The starting design is a helical minibinder of 63 residues, modelled with its second and third helices against the strands and loops of its target, a lipocalin-like domain-containing protein from Capnocytophaga.

Target sequence: MKKFYFIFALLGVFACSEDEHMTADYFKAQQRDSRFFGKWAVINSKTFEEVVTVTFYSEYTETGEHFLIYRDTGEKNKRVEYYYTKGDRFYVLNPGSGFKVSASVNEYRYEFSDSDNILILQLYVNGELSNYKEFLKRK

Starting binder: SLTAELKELFKENFPQAVLYEMYDEIRDKYAEQTDDEEEVAVLAEAEYQEVQRAFKQAIYELQ

In silico complex, binder last:
Amino acid sequence: MKKFYFIFALLGVFACSEDEHMTADYFKAQQRDSRFFGKWAVINSKTFEEVVTVTFYSEYTETGEHFLIYRDTGEKNKRVEYYYTKGDRFYVLNPGSGFKVSASVNEYRYEFSDSDNILILQLYVNGELSNYKEFLKRK
Amino acid sequence: SLTAELKELFKENFPQAVLYEMYDEIRDKYAEQTDDEEEVAVLAEAEYQEVQRAFKQAIYELQ
Repeated sequence: MKKFYFIFALLGVFACSEDEHMTADYFKAQQRDSRFFGKWAVINSKTFEEVVTVTFYSEYTETGEHFLIYRDTGEKNKRVEYYYTKGDRFYVLNPGSGFKVSASVNEYRYEFSDSDNILILQLYVNGELSNYKEFLKRK
Repeated sequence: SLTAELKELFKENFPQAVLYEMYDEIRDKYAEQTDDEEEVAVLAEAEYQEVQRAFKQAIYELQ
């Protein structure tokens, strides 16, 4: 009987649980609040100017990288991101890159205002709601 | 430290704009080093996840 087998089995159980919810396949299968769909401008809270265009898609497409955040400057470096919503929570997967970079998840509380034309995202840090908010205005 | 640098940048800049600009700069840096787009994406993602970690730490420290 190998003690390392027991330790590996324990780590495998925890890793499987976290990895299952931190995968692109899991995110693709989830539901998304339809009020997110479309184009939004991130608003600079100091200047009230539109800074960056963000597009939320309703479903993953095989053609694409269109889970991406676009910038107002016209320059775009597409990054594969996935999201889903559950209750008042909004989750974003940073999918990692194969064996070299582990996936991670950002968690926000979300709220709509102004007849669903304003989206407010408040970031969780270390499992606790932070004072960091982002405001998005529907385009 | 990256966290300390981000805290200074947040004094004069909108944090999300900083993050998007940093991602673009990271991608451009690696694209200059190799023509392999998959390698560029892997390297950029690794560095950007460290930036995001530092960003969250900066938010925590500024609260």

The binder's third helix sets Glu45 and Tyr48 against target Arg79, hydrogen-bonds to target Asn94 and Asn106, and rests Phe55 and Ile59 on target Tyr132. In the second helix, Gln16 meets target Glu134, and Tyr20 lies against target Val52 and Arg71. Just before that helix, a loop brings Phe14 to target Asn44.

All structures and outcomes here come from computed predictions and comparisons between them, not from measurement. Each mutant is judged against its parent, the best design up to that point.

## Tyrosine at 63

Tyrosine in place of Gln63 ranks worse. The glutamine, the binder's last residue, touches target Ser130 and Asn131 and hydrogen-bonds to the Asn131 backbone. Tyrosine keeps only the packing with Asn131, which suggests that its ring does not make up for the lost bond and contact.

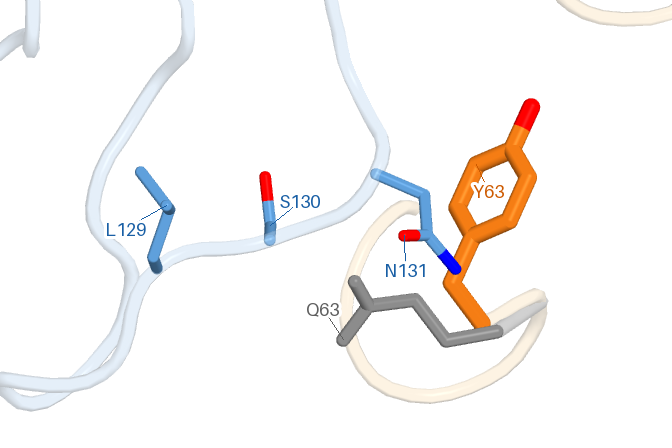
Tyrosine (orange) in place of Gln63 (gray), with target Leu129, Ser130 and Asn131 (blue). Dashes in these pictures mark polar contacts in a single prediction; the description keeps to bonds found in a majority of the models.

## Leucine at 28

With leucine in place of Asp28, the ranking is essentially unchanged. The aspartate, on the second helix, only grazes target Asn77, and leucine finds no lasting partner. The position seems too peripheral here for its charge to matter, and the parent is kept.

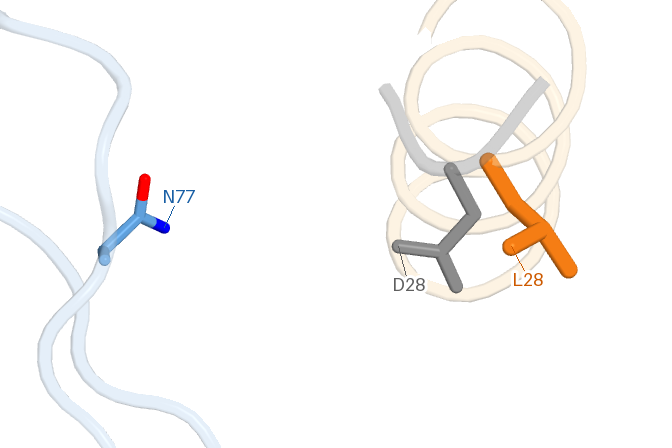
Leucine in place of Asp28, shown with target Asn77.

## Phenylalanine at 23

Phenylalanine in place of Tyr23 ranks level with the parent. Without its hydroxyl, this second-helix ring has little contact with target Arg79, while elsewhere binder Lys56 gains contact with target Leu123. The hydroxyl appears dispensable, but removing it brings no advantage, so tyrosine stays.

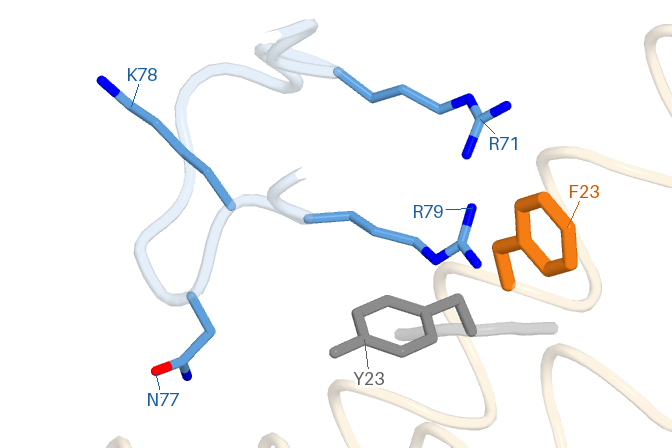
Phenylalanine in place of Tyr23, with target Arg71, Asn77, Lys78 and Arg79.

## Aspartate at 14

Aspartate in place of Phe14 is predicted to stabilize the complex. Phenylalanine simply leans on target Asn44. Aspartate keeps that contact and also engages target Ser45, hydrogen-bonding to both its backbone and its side chain.

A carboxylate is well suited to accepting bonds from a backbone NH and a neighbouring hydroxyl, and this probably explains the gain. It comes despite the loss of binder Tyr23's contact with target Arg79 and binder Gln52's bond to target Asn106. The mutant becomes the parent.

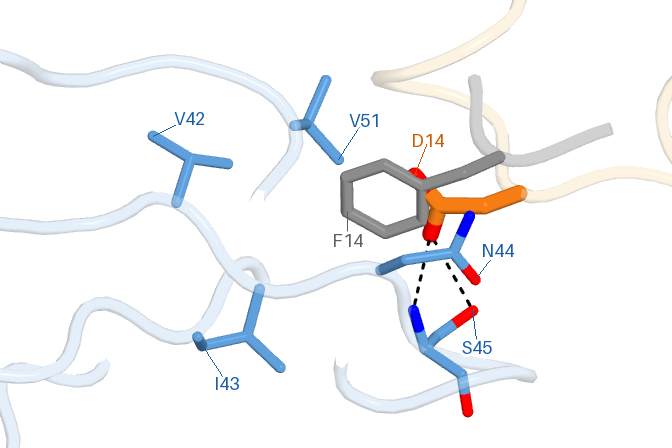
Aspartate in place of Phe14, with target Val42, Ile43, Asn44, Ser45 and Val51.

## Histidine at 24, phenylalanine at 59

The mutant with histidine in place of Asp24 and phenylalanine in place of Ile59 ranks far worse and is dropped. Position 24 hardly reaches the target with either side chain, whereas Phe59 adds target Asn131 to the existing Tyr132 contact. The binder shifts, and its Tyr20 loses both packing and a hydrogen bond with target Arg71. Added bulk may force the movement, but neither replacement can be blamed alone.

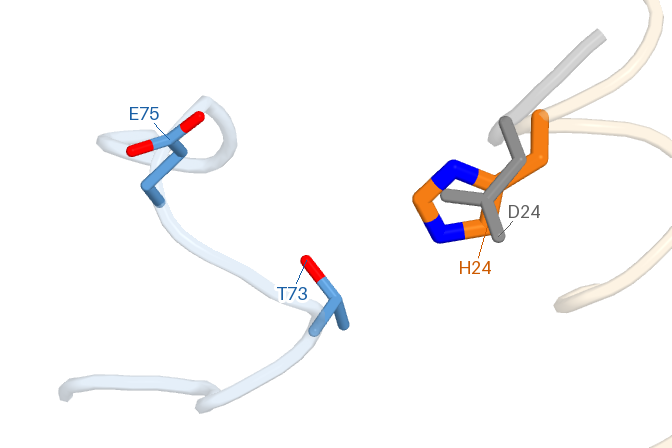
Histidine in place of Asp24, with target Thr73 and Glu75.

## Arginine at 16, isoleucine at 20

Together, arginine in place of Gln16 and isoleucine in place of Tyr20 rank better. In the parent, Gln16 touches target Val42 and Glu134 and hydrogen-bonds to Tyr132. Arginine forms a salt bridge with Glu134, although it comes near the like charge of target Arg71. Isoleucine keeps only target Val52, giving up tyrosine's contacts with Val51, Arg71 and Thr73, including a hydrogen bond to Arg71.

Elsewhere, the backbone of binder Phe10 gains a bond to target Lys46. The salt bridge is a plausible source of the improvement, though this mutant cannot separate the two replacements. Both are carried forward.

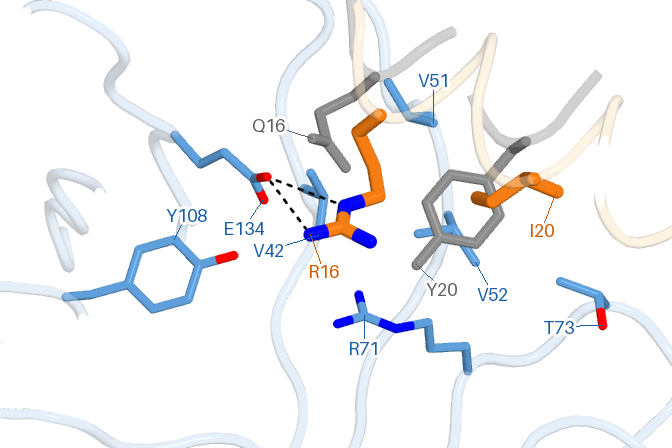
Arginine in place of Gln16 and isoleucine in place of Tyr20, with target residues including Val52, Arg71 and Glu134.

## Tyrosine at 45

Tyrosine in place of Glu45 makes no appreciable difference to predicted stability. In this parent the glutamate lies against target Gly96 and Val101. Tyrosine touches Gly96 and Ser102 and hydrogen-bonds to the backbone of target Ala103, while binder Phe10 loses its bond to target Lys46. The changes may offset one another, and glutamate remains.

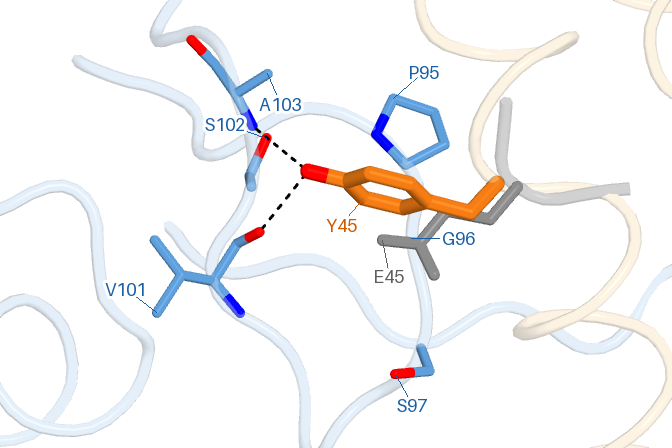
Tyrosine in place of Glu45, with target residues including Gly96, Val101, Ser102 and Ala103.

## Histidine at 10

Histidine in place of Phe10, in the first helix, is predicted to destabilize the complex. The backbone bond to target Lys46 disappears, and histidine merely brushes target Tyr132. Binder Gln52 also loses a bond to target Asn106. Since the previous mutant sheds the Lys46 bond without penalty, that loss alone is an unconvincing explanation. Phenylalanine is retained.

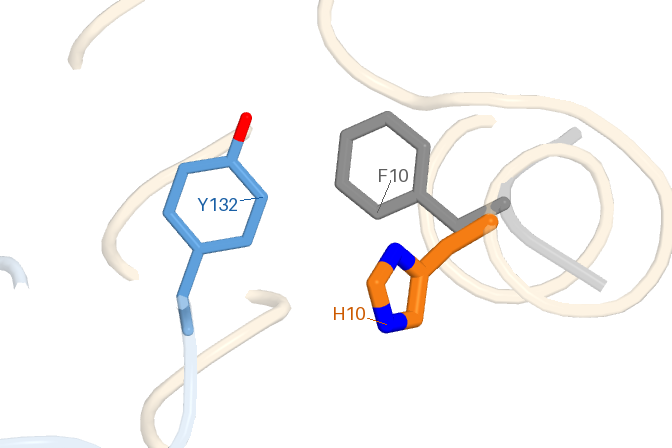
Histidine in place of Phe10, shown with target Tyr132.

## Asparagine at 16

Putting asparagine in place of Arg16 gives a mutant that ranks worse. Asparagine still hydrogen-bonds to target Glu134 and avoids placing a positive charge near target Arg71, but it is short and neutral and forms no salt bridge. The charge pair seems worth more than the nearby repulsion costs, and arginine stays.

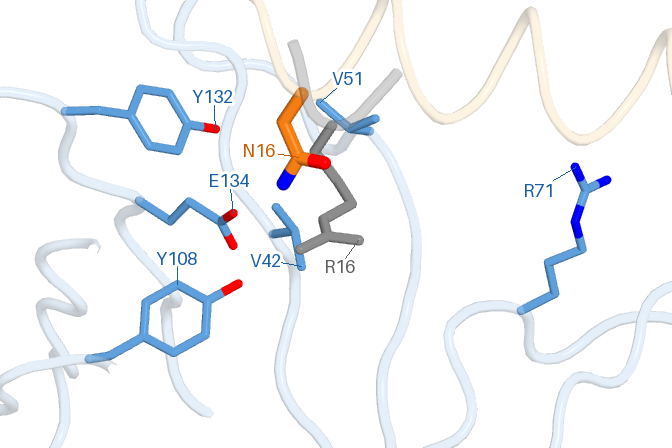
Asparagine in place of Arg16, with target residues including Arg71, Tyr132 and Glu134.

## Tyrosine at 24, methionine at 63

Tyrosine in place of Asp24, combined with methionine in place of Gln63, leaves the ranking about where it was. Asp24 sits near the like charge of target Glu75, whereas tyrosine lies against target Ile69, Arg71 and Asn77 and bonds to the backbones of Ile69 and Asn77. Methionine keeps glutamine's contact with target Ser130 but loses the bond to Asn131. A gain at one site could be masking a loss at the other. Neither replacement is adopted.

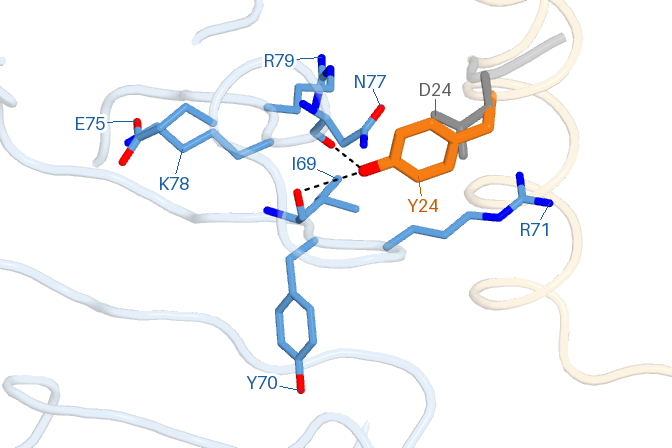
Tyrosine in place of Asp24, with target residues including Ile69, Arg71, Glu75 and Asn77.

## Leucine at 14

Leucine in place of Asp14 ranks about the same as the parent. The hydrogen bonds to target Ser45 vanish, but leucine keeps target Asn44 and adds a nonpolar contact with Val51. Binder Asp28 also forms a salt bridge with target Lys76. These additions may compensate for the missing bonds, but with no net gain the aspartate is kept.

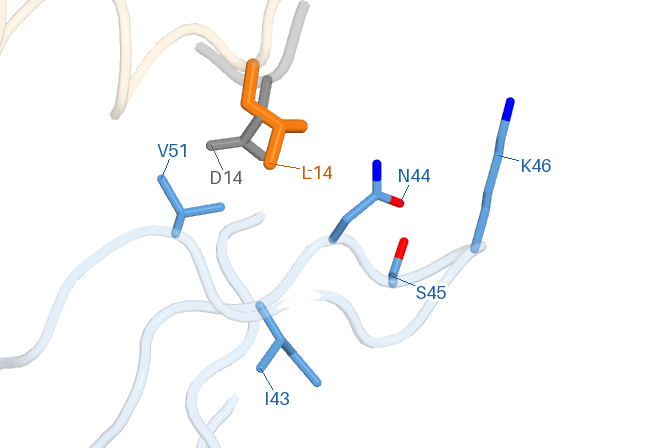
Leucine in place of Asp14, with target Ile43, Asn44, Ser45, Lys46 and Val51.

## Alanine at 42, methionine at 49

Predicted stability holds steady with alanine in place of binder Val42 and methionine in place of Gln49. Alanine gives up valine's contact with target Phe99. Methionine trades a hydrogen bond to the backbone of target Ser102 for packing against Pro95 and Ala103. This part of the third helix apparently tolerates the exchange without profiting from it, and the parent stands.

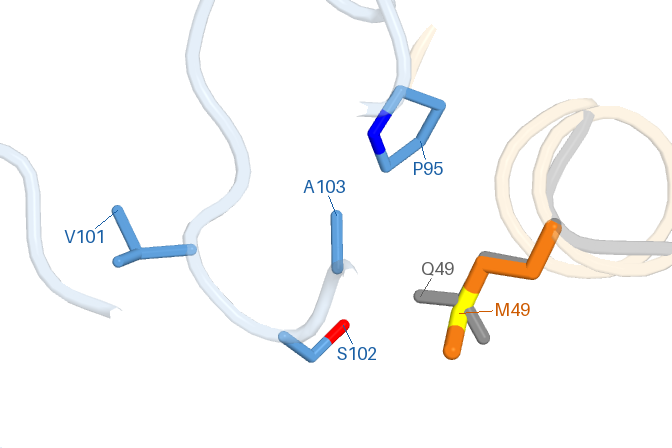
Methionine in place of Gln49, with target Pro95, Val101, Ser102 and Ala103.

## Serine at 13

Serine in place of Asn13 is predicted to stabilize the complex. Both side chains make only glancing contact with target Lys46, so the local contacts do not explain the result. Farther away, binder Asp24 gains a hydrogen bond to target Asn77. The smaller residue might help the loop bearing Asp14 to settle, though that is conjecture. This mutant is the new parent.

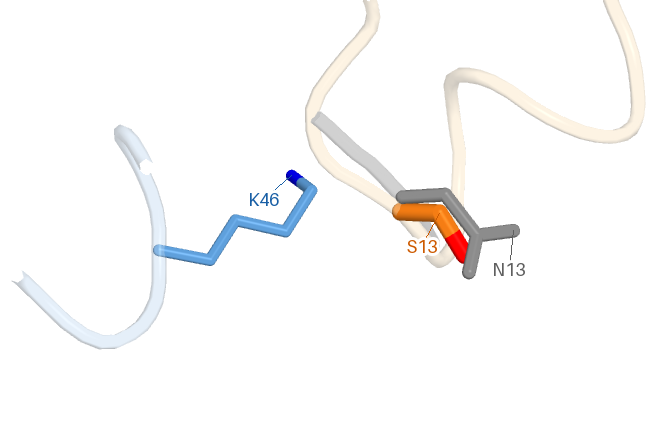
Serine in place of Asn13, shown with target Lys46.

## Leucine at 14, beside Ser13

In this parent, leucine in place of Asp14 ranks far worse. The bonds to target Ser45 are again lost, but now leucine only skims target Ile43, Asn44 and Val51, and no salt bridge to target Lys76 appears. The compensation seen earlier seems to be missing: a replacement that is neutral in one parent can be costly in another that differs by a single residue.

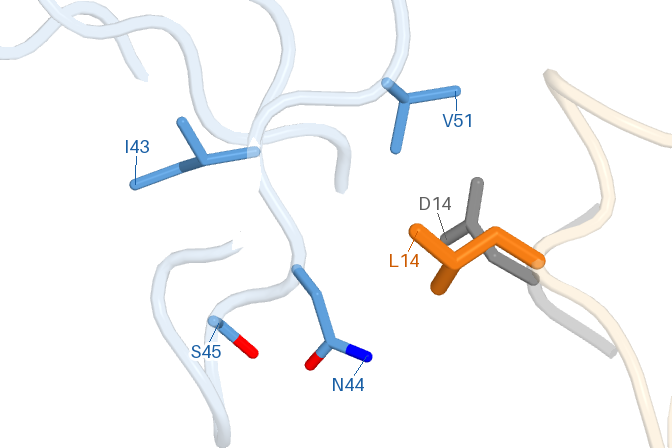
Leucine in place of Asp14, with target Ile43, Asn44, Ser45 and Val51.

## Histidine at 49

Histidine in place of Gln49 ranks on a par with the parent. Both residues touch target Val101, and the hydrogen bond to the target backbone moves from Pro95 to Ser102. That loop evidently offers alternative partners to a polar side chain. Glutamine stays.

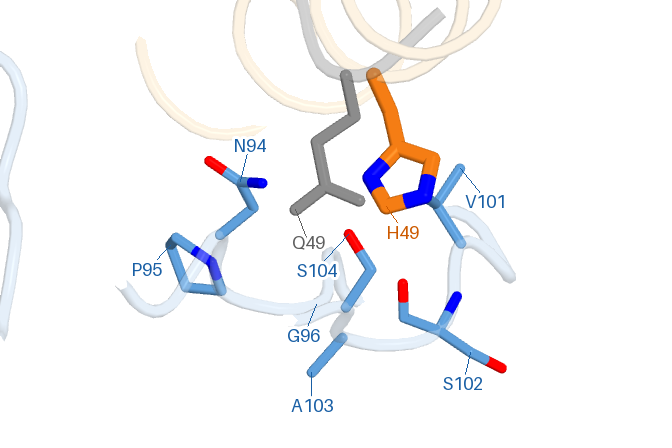
Histidine in place of Gln49, with target residues including Pro95, Val101 and Ser102.

## Asparagine at 14, phenylalanine at 63

Asparagine in place of Asp14 and phenylalanine in place of Gln63 are together predicted to destabilize the complex greatly. Asn14 leaves target Asn44 and Ser45 for Val51. Phe63 leaves target Ser130 to lie against Asn131 and Tyr132, bonding to Asn131 through its own backbone.

The binder moves, and target Arg79 loses its salt bridge with binder Glu45 and its packing with Tyr48, while the like charge of binder Arg27 draws near. This wider disruption may account for the size of the penalty. The parent is unchanged.

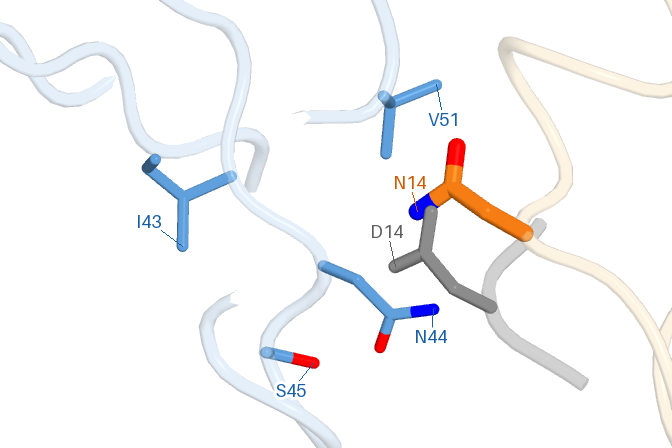
Asparagine in place of Asp14 in the double mutant, with target Ile43, Asn44, Ser45 and Val51.

## Asparagine at 14 alone

By itself, asparagine in place of Asp14 ranks worse. It keeps the contact with target Asn44 but, despite its similar shape, makes neither bond to Ser45. The salt bridge from binder Glu45 to target Arg79 is also lost. An amide seems a poor substitute for the carboxylate, and the smaller penalty suggests that Phe63 adds to the harm in the preceding mutant.

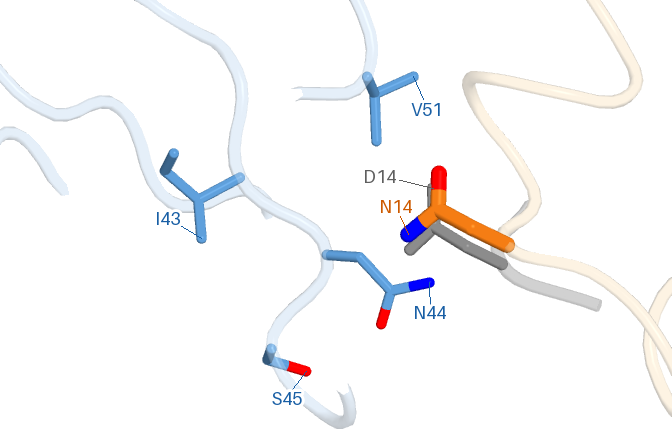
Asparagine in place of Asp14, with target Ile43, Asn44, Ser45 and Val51.

## Histidine at 16

With histidine in place of Arg16, the mutant ranks worse. Histidine touches target Val42 and Glu134, but an ordinary hydrogen bond to Glu134 replaces the salt bridge, and binder Asp24 loses its bond to target Asn77. As with asparagine, a shorter and largely uncharged side chain appears unable to match arginine.

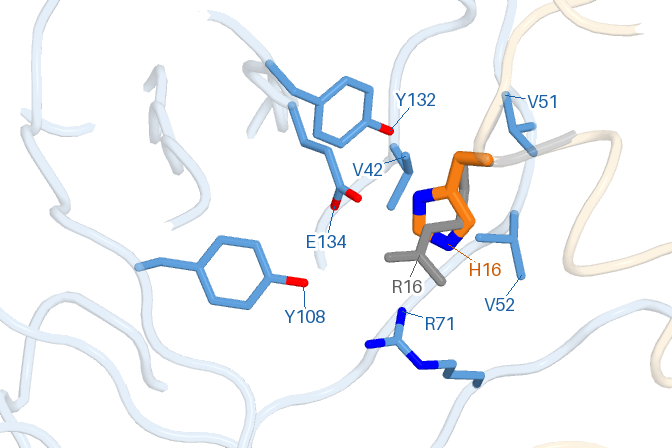
Histidine in place of Arg16, with target residues including Val42, Arg71 and Glu134.

## What the predictions favor

The best design has serine in place of Asn13, aspartate in place of Phe14, arginine in place of Gln16 and isoleucine in place of Tyr20. It ranks far better than the start, and its interface is predicted with confidence.

Final binder: SLTAELKELFKESDPRAVLIEMYDEIRDKYAEQTDDEEEVAVLAEAEYQEVQRAFKQAIYELQ

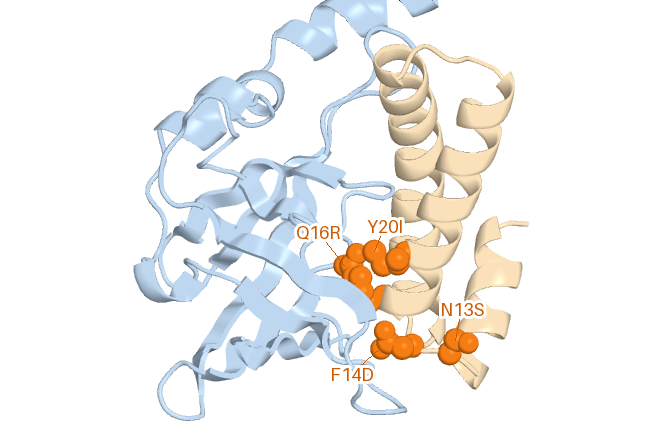
The whole final complex, with the target pale blue, the binder pale orange and the side chains that differ from the start as orange spheres.

The predictions most clearly favor two charged residues near the start of the binder's second helix. Position 14 does best with a carboxylate that bonds to the backbone and hydroxyl of target Ser45, and position 16 with a long, positive side chain that pairs with target Glu134. Serine is favored at 13 for reasons that remain unclear. Isoleucine at 20 offers a nonpolar partner to target Val52, although its own contribution is never isolated.

The rest of the modelled interface centres on target Tyr132, covered by the nonpolar binder residues Pro15, Phe55 and Ile59, and on target Arg79, held by binder Tyr23, Tyr48 and the charge of Glu45. Binder Asp24 links to target Arg71 and Asn77, while binder Gln52 and Lys56 bond to target Asn94 and Asn106 respectively. Positions 23, 28, 42, 45 and 49 accept the replacements tried without improving.

The predictions argue against asparagine or histidine at 16, asparagine at 14, leucine at 14 beside Ser13, and histidine at 10. They also disfavor an aromatic ring at 63, where glutamine bonds to the backbone of target Asn131, and the combination of histidine at 24 with phenylalanine at 59. Overall, they favor well-placed charges and hydrogen bonds over added bulk.